Q: What is the target?

A: A carrier domain-containing protein from Streptomyces, or possibly one domain of it. The binder is an antibody Fv.

Q: Here are the starting sequences.

Target: MNDTARQYDAVIREALVTHSDLGDTAREVDRDADLYAIGLTSLHSVRVLLSVEDALGVEIPEQHVGRALFSSIGHFNDVLLDITGSTSGAAR

Antibody: VH: QVQLVQSGAEVKKPGASVKVSCKASGYISPFSNIHWVRQAPGQGLEWMGRILPRFNFIKYAPRLQDRVTMTRDTSTSTVYMELSSLRSEDTAVYYCARSDPLTTLQYWGQGTTVTVSS VL: DVVMTQSPLSLPVTLGQPASISCKSSQSLLRLGGTTALHWFQQRPGQSPRRLIYKVSNRSSGVPDRFSGSGSGTDFTLKISRVEAEDVGVYYCMQDLRGLDTFGQGTRLEIK

A model of the two together, with the target as the first chain:
């Protein structure tokens, strides 16, 4: 996992801790775990999305907005890497 | 009560570097960004970049990315902006400003005057 | 690169009269989450900038209700319903759509 992916993982987990009922569980949950199955609600997922967008200064494209974005931390991270170009200079 | 306090005025020669500090007091969220914005005499505001200090995530304005470096010291709640290869057109007031989730650039530092002259 | 264009660049106003400042962006500032990445700042003479309005129409704490923002997509307006002497300064619109922020050129408001 490159440094950018590591940074996005940390930001997503902190947003889940802060803006969802998952709380500290989000720090330890496997990156491929189904977030809805462990208690993420649709309302809190919107707050998580907006917090991550504001923190990273990114805009999630329409094709990725929806329930699937939160299927896992790993998927959310992959979307962020895709929209920022996974080899971009964000980690320099 | 959030305050951003910047380091004092600088006078530099062309070709030198300048490093301006911005110390945040009050609560700092892990999602708080510190931005740098400059203003040349009689001119408008120019965004230089942003840093998310908790995660060391940084974005630079494309025109400045080769000359600007942002760093942080989380133990002192301080961020730094360093501008290298100074030119006379870099003479400006340099501001730091803070964004939090869902609210952008609400808190501003007092500004730091940097003068670049022969 | 999102370009922000303000008009007018100079705005002399009689005290007590309304003022209106236009800001146009080179692309839509609407995020898919429903928020719009357009903000307004005031800079009084000799002072740091101050945020007046965020996300088009939300007044910052301590900003009088004579200031209002409106608009959508690419066209935005800041209005002052009755200009007071303390309103002298330069007003900037700014976008933060993709974390590469840009400001408009500024509008200098003066009492004539």
């Amino acid at each position: 996992m490159n440094d950018t992916a590591r940074q996005y993982d940390a930001v997503i987990r902190e947003a889940l801790v802060t803006h969802s009922d998952l709380g500290d569980t989000a720090r330890e949950v496997d990156r491929d775990a189904d977030l809805y199955a462990i208690g993420l609600t649709s309302l809190h997922s919107v707050r998580v999305l907006l917090s991550v967008e504001d923190a990273l200064g990114v805009e999630i494209p329409e094709q990725h907005v929806g329930r699937a974005l939160f299927s896992s931390i790993g998927h959310f991270n992959d979307v962020l890497l895709d929209i920022t170009g996974s080899t971009s200079g964000a980690a320099r | 009560q959030v305050q951003l306090v910047q380091s004092g005025a600088e006078v530099k020669k062309p070709g030198a570097s300048v490093k301006v500090s911005c110390k945040a007091s009050g609560y700092i969220s892990p999602f708080s960004n510190i931005h740098w914005v400059r203003q040349a005499p009689g001119q408008g505001l120019e965004w230089m970049g942003r840093i998310l200090p908790r995660f060391n995530f940084i974005k630079y304005a494309p025109r400045l990315q080769d000359r600007v470096t942002m760093t942080r010291d989380t133990s002192t709640s301080t961020v730094y902006m360093e501008l290298s290869s100074l030119r006379s057109e870099d003479t400006a007031v340099y501001y730091c400003a803070r964004s939090d989730p869902l609210t952008t650039l609400q808190y501003w530092g007092q500004g730091t005057t940097v003068t670049v002259s022969s | 690169d999102v370009v922000m264009t303000q008009s007018p660049l100079s705005l002399p106003v009689t005290l007590g009269q309304p003022a209106s400042i236009s800001c146009k962006s080179s692309q839509s500032l609407l995020r898919l989450g429903g928020t719009t990445a357009l903000h307004w700042f005031q800079q009084r003479p000799g002072q740091s900038p101050r945020r007046l309005i965020y996300k088009v129409s939300n007044r910052s704490s301590g900003v009088p209700d004579r200031f209002s923002g409106s608009g959508s997509g690419t066209d935005f307006t800041l209005k002052i319903s009755r200009v007071e002497a303390e309103d002298v300064g330069v007003y900037y619109c700014m976008q933060d759509l993709r974390g590469l922020d840009t400001f408009g050129q500024g509008t200098r408001l003066e009492i004539k």

What is the site like?

A: It spans helical target residues, including Q7, Y8, E14 and E53 through L56, and the loop that follows, mixing acidic side chains with hydrophobic patches. Numbering is sequential along each chain. All structures and binding effects here are computed predictions, not measurements. Each trial is compared with the template, meaning the best design so far.

Q: Is heavy L102N a gain, a loss or neutral for binding?

A: A predicted loss. Heavy L102, in CDR-H3, hydrogen-bonds through its backbone to target D54. Asparagine could offer the same backbone bond, but the variant has no reliable pose, so the cause is unclear.

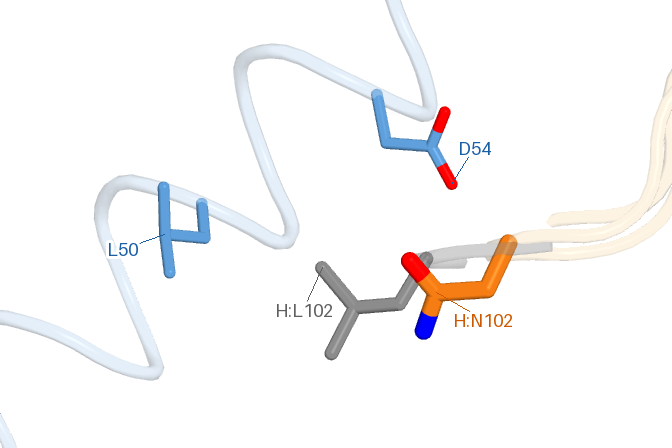
Heavy L102N near target L50 and D54, with the old side chain gray, the new one orange and target residues blue. Dashes in these pictures mark polar contacts in a single prediction; some don't hold up in repeat predictions, and the text doesn't count them.

Q: Is heavy Q106G better, worse or the same as the template?

A: Worse, by prediction. Heavy Q106, in CDR-H3, has no lasting target contact, and the variant's placement is uncertain. Glycine may loosen the loop's base, though the contacts don't explain the result.

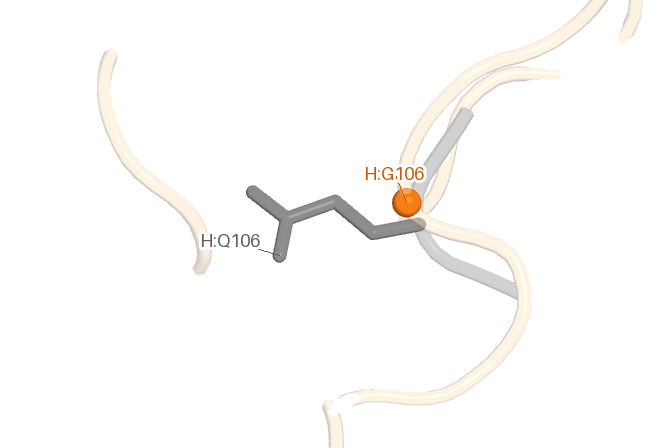
Heavy Q106G, with no target residue close enough to draw.

Q: If we make heavy N33S, do we lose affinity?

A: Yes, predicted affinity falls sharply. Heavy N33, in CDR-H1, hydrogen-bonds to the backbone of target A55. The variant cannot be placed with confidence, but serine may be too short to make that bond.

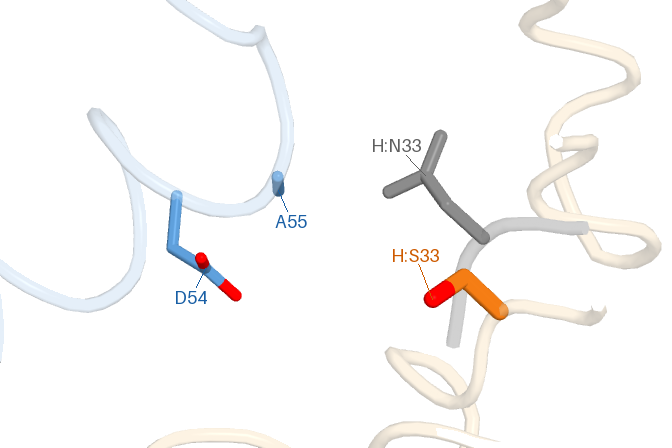
Heavy N33S near target D54 and A55.

Q: How would you label light L32D: gain, loss or neutral?

A: Neutral in the predictions, so the template stays. Light L32, in CDR-L1, rests against target P61 and E62. Aspartate still touches E62 and hydrogen-bonds to that residue's backbone, while its own backbone bonds to target E59. It also brings negative charge near both glutamates, which may cancel the benefit.

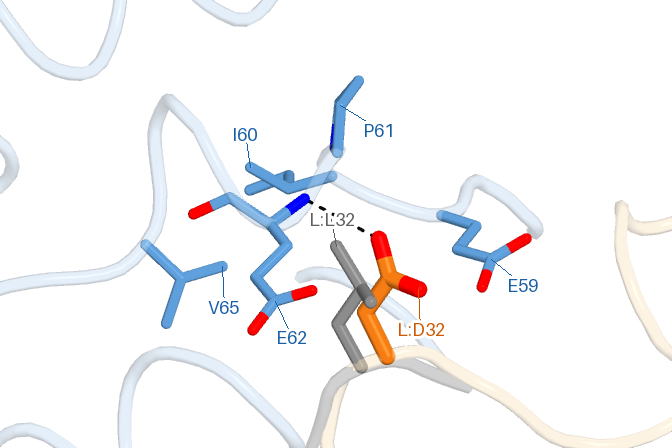
Light L32D beside target E59, I60, P61, E62 and V65.

Q: Does heavy N33G bind better, worse or the same?

A: Far worse, as modelled, with no dependable pose. Glycine removes the amide that reaches the backbone of target A55. Together with serine's result, this suggests the position needs both hydrogen bonding and enough length.

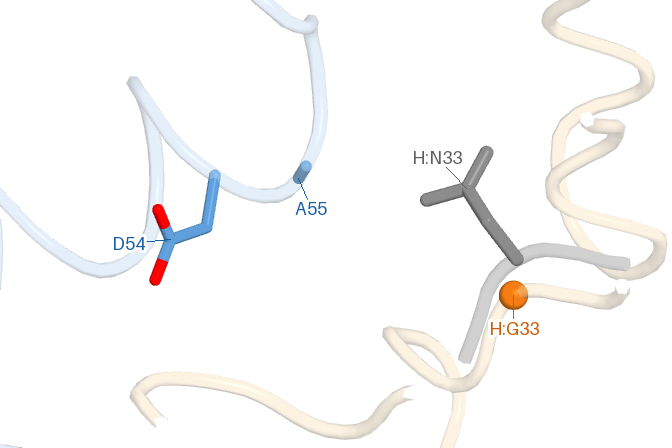
Heavy N33G near target D54 and A55.

Q: Does heavy L102V cost us affinity?

A: Yes, computed affinity falls. Whether the backbone bond to target D54 survives is unknown, because the pose is unresolved. Valine is hydrophobic like leucine, so that property alone seems insufficient here.

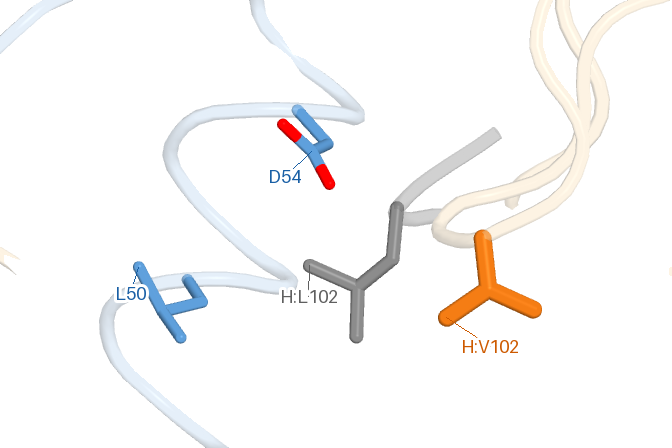
Heavy L102V near target L50 and D54.

Q: Gain, loss or neutral for heavy P30L?

A: A predicted loss. Heavy P30, in CDR-H1, only grazes target E14, and the leucine variant has no clear placement. Proline's rigid ring may help position the neighboring heavy F31.

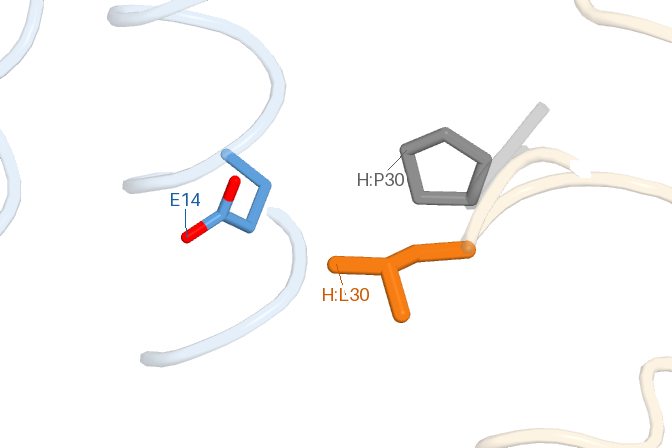
Heavy P30L near target E14.

Q: Is heavy N56D better than the template, worse or the same?

A: Worse, the predictions say. Heavy N56, in CDR-H2, bonds through its backbone to target Q7. The variant's contacts are uncertain, but aspartate is similar in shape, so its negative charge may be the problem against this acidic target.

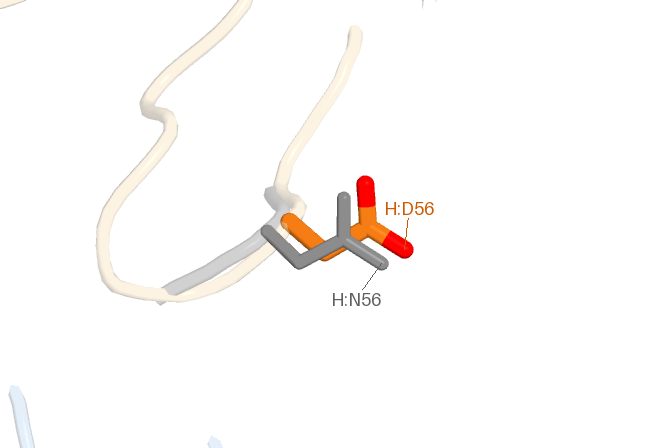
Heavy N56D, with no target residue near enough to show.

Q: If we make light L97Y, does affinity drop?

A: Yes, it is expected to. Light L97, in CDR-L3, just brushes target E59, and no trustworthy pose emerges with tyrosine. The larger ring might crowd nearby loops, but so faint a contact explains little.

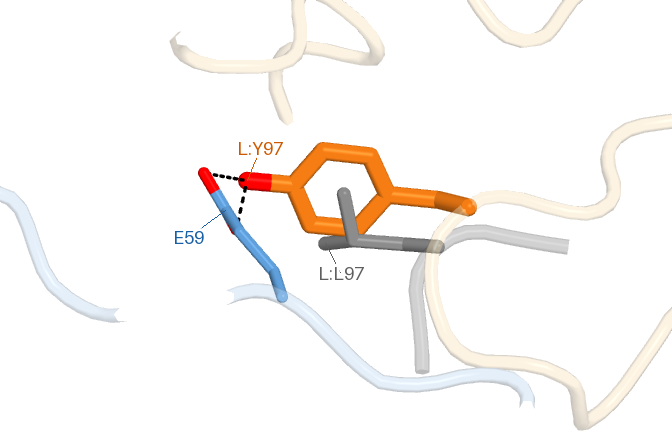
Light L97Y near target E59.

Q: Would you label heavy F31K a gain, a loss or neutral?

A: A modelled loss. Heavy F31, in CDR-H1, lies against target E14, A15, T18 and A55. Lysine could in principle pair with E14, yet the variant finds no convincing pose. The patch probably prefers a broad, nonpolar ring.

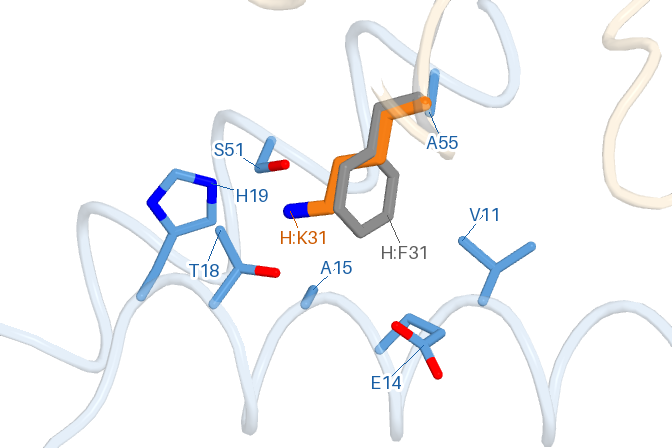
Heavy F31K, overlaid on the template's pose, with target residues including E14, A15, T18 and A55.

Q: Does heavy R50L come out better, worse or the same?

A: Far worse in predicted binding. Heavy R50, in CDR-H2, hydrogen-bonds to the backbone of target D54 and A55. Carbonyls near a helix's end suit arginine's positively charged donors. Leucine's side chain has none, which may explain why the variant lacks a settled pose.

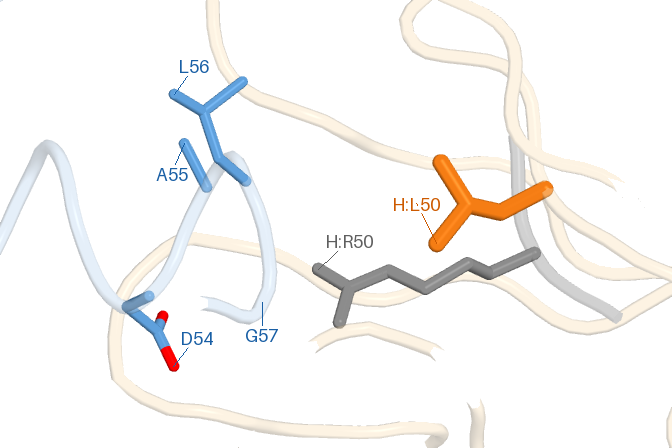
Heavy R50L beside target D54, A55, L56 and G57.

Q: Do we lose affinity with light K55Y?

A: Yes, predicted affinity falls, and the starting design remains the template. Light K55, in CDR-L2, has no persistent target contact, and the variant's pose is doubtful. Losing positive charge near an acidic surface may matter, but no contact shows this.

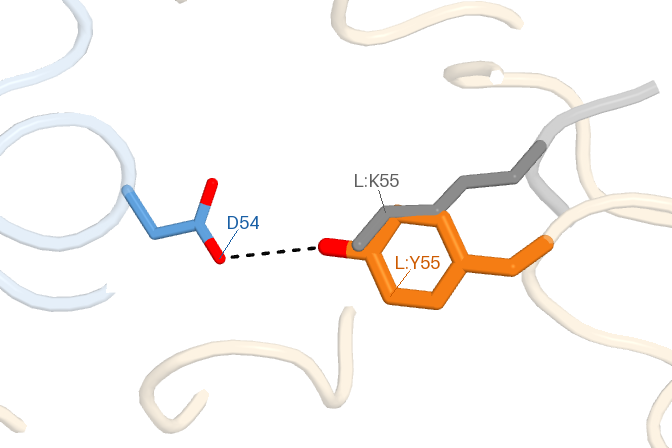
Light K55Y near target D54.

Q: Is heavy F57I a gain, a loss or neutral?

A: A large predicted gain, and it enters the template. Heavy F57, in CDR-H2, sits against target Y8 and L56. Isoleucine keeps both contacts and adds target Q7, suggesting that a smaller, branched hydrophobe fits more snugly. The gain comes even though heavy R50 loses its bond to the backbone of target D54.

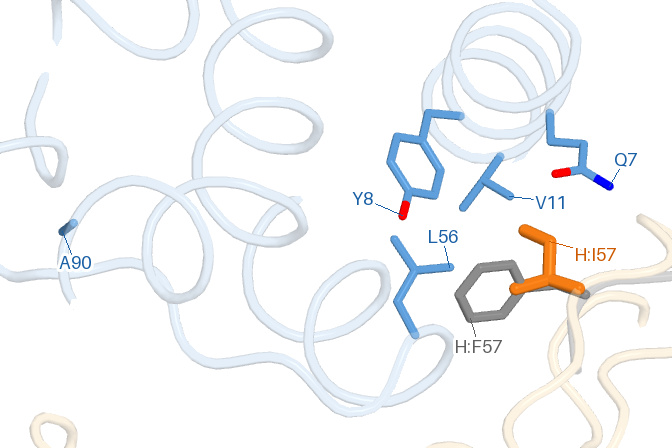
Heavy F57I with target residues including Q7, Y8, V11 and L56.

Q: Against that template, is heavy L102G better, worse or the same?

A: Better, as computed, and it is carried forward. In this template heavy L102 only skims target D54, whereas glycine makes a backbone hydrogen bond to it. Heavy F31 also picks up contact with target T18. Glycine may let the loop approach in a way larger residues hinder, although the asparagine and valine results come from the earlier template.

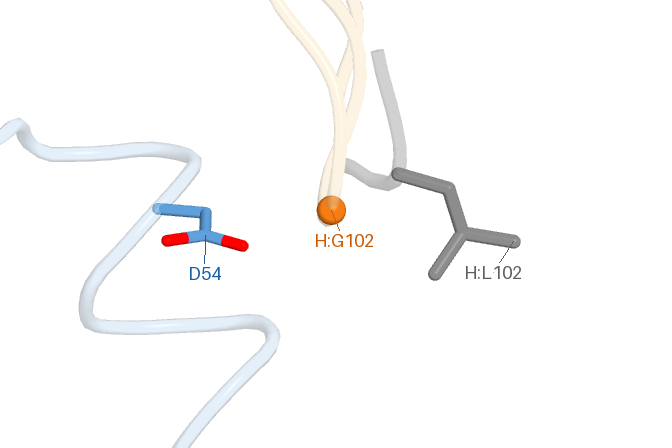
Heavy L102G near target D54.

Q: If we make light G33R, do we lose affinity?

A: No, we gain predicted affinity, and the mutation is kept. Light G33, in CDR-L1, has no consistent target contact. Arginine forms salt bridges with target E53 and E62, lies along L50 and E53, and hydrogen-bonds to the backbone of I60. Its reach and charge apparently outweigh the packing lost between heavy F31 and target T18, and between light L32 and target P61 and E62.

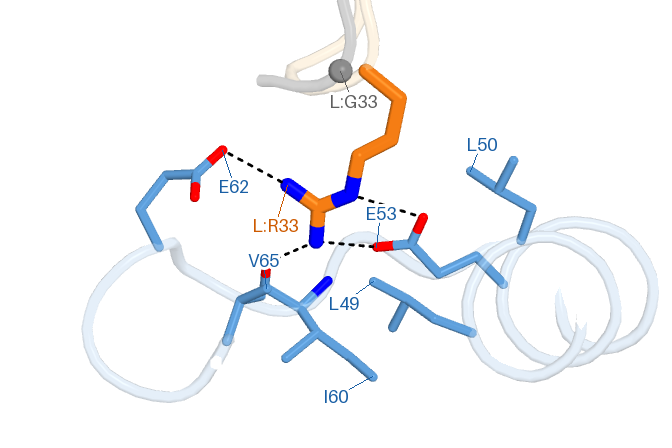
Light G33R with target residues including L50, E53, I60 and E62.

Q: Which design ranks highest overall?

A: The one combining heavy F57I, heavy L102G and light G33R. It is predicted to bind far better than the start, with a confidently modelled interface.

Its sequence: VH: QVQLVQSGAEVKKPGASVKVSCKASGYISPFSNIHWVRQAPGQGLEWMGRILPRFNIIKYAPRLQDRVTMTRDTSTSTVYMELSSLRSEDTAVYYCARSDPGTTLQYWGQGTTVTVSS VL: DVVMTQSPLSLPVTLGQPASISCKSSQSLLRLRGTTALHWFQQRPGQSPRRLIYKVSNRSSGVPDRFSGSGSGTDFTLKISRVEAEDVGVYYCMQDLRGLDTFGQGTRLEIK

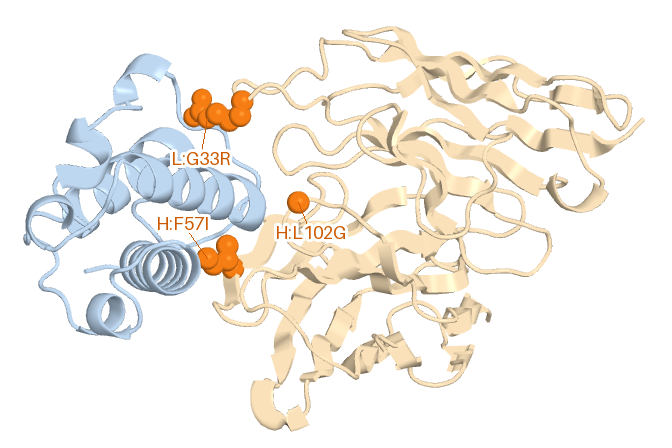
The whole final complex, with the target pale blue, the binder pale orange and side chains that differ from the start as orange spheres.

Q: What does this target want from a binder?

A: The predictions favor side chains that hydrogen-bond to the target backbone around A55 and L56, as heavy N33 and R50 do. They favor fitted hydrophobic packing, with an aromatic ring at heavy 31 and isoleucine at heavy 57. Proline at heavy 30 and glycine at heavy 102 are preferred, probably for loop shape.

They also favor positive charge facing the target's acids, most clearly light R33 against E53 and E62. Heavy R54 pairs with target E14 and light R98 with target E59, though no trial tests them.

Above all, the predictions argue against shortening heavy N33 or making heavy R50 hydrophobic. Aspartate brings no benefit at light 32 and a penalty at heavy 56. Even residues with little or no target contact, such as heavy Q106, light K55 and light L97, should not be assumed free to change.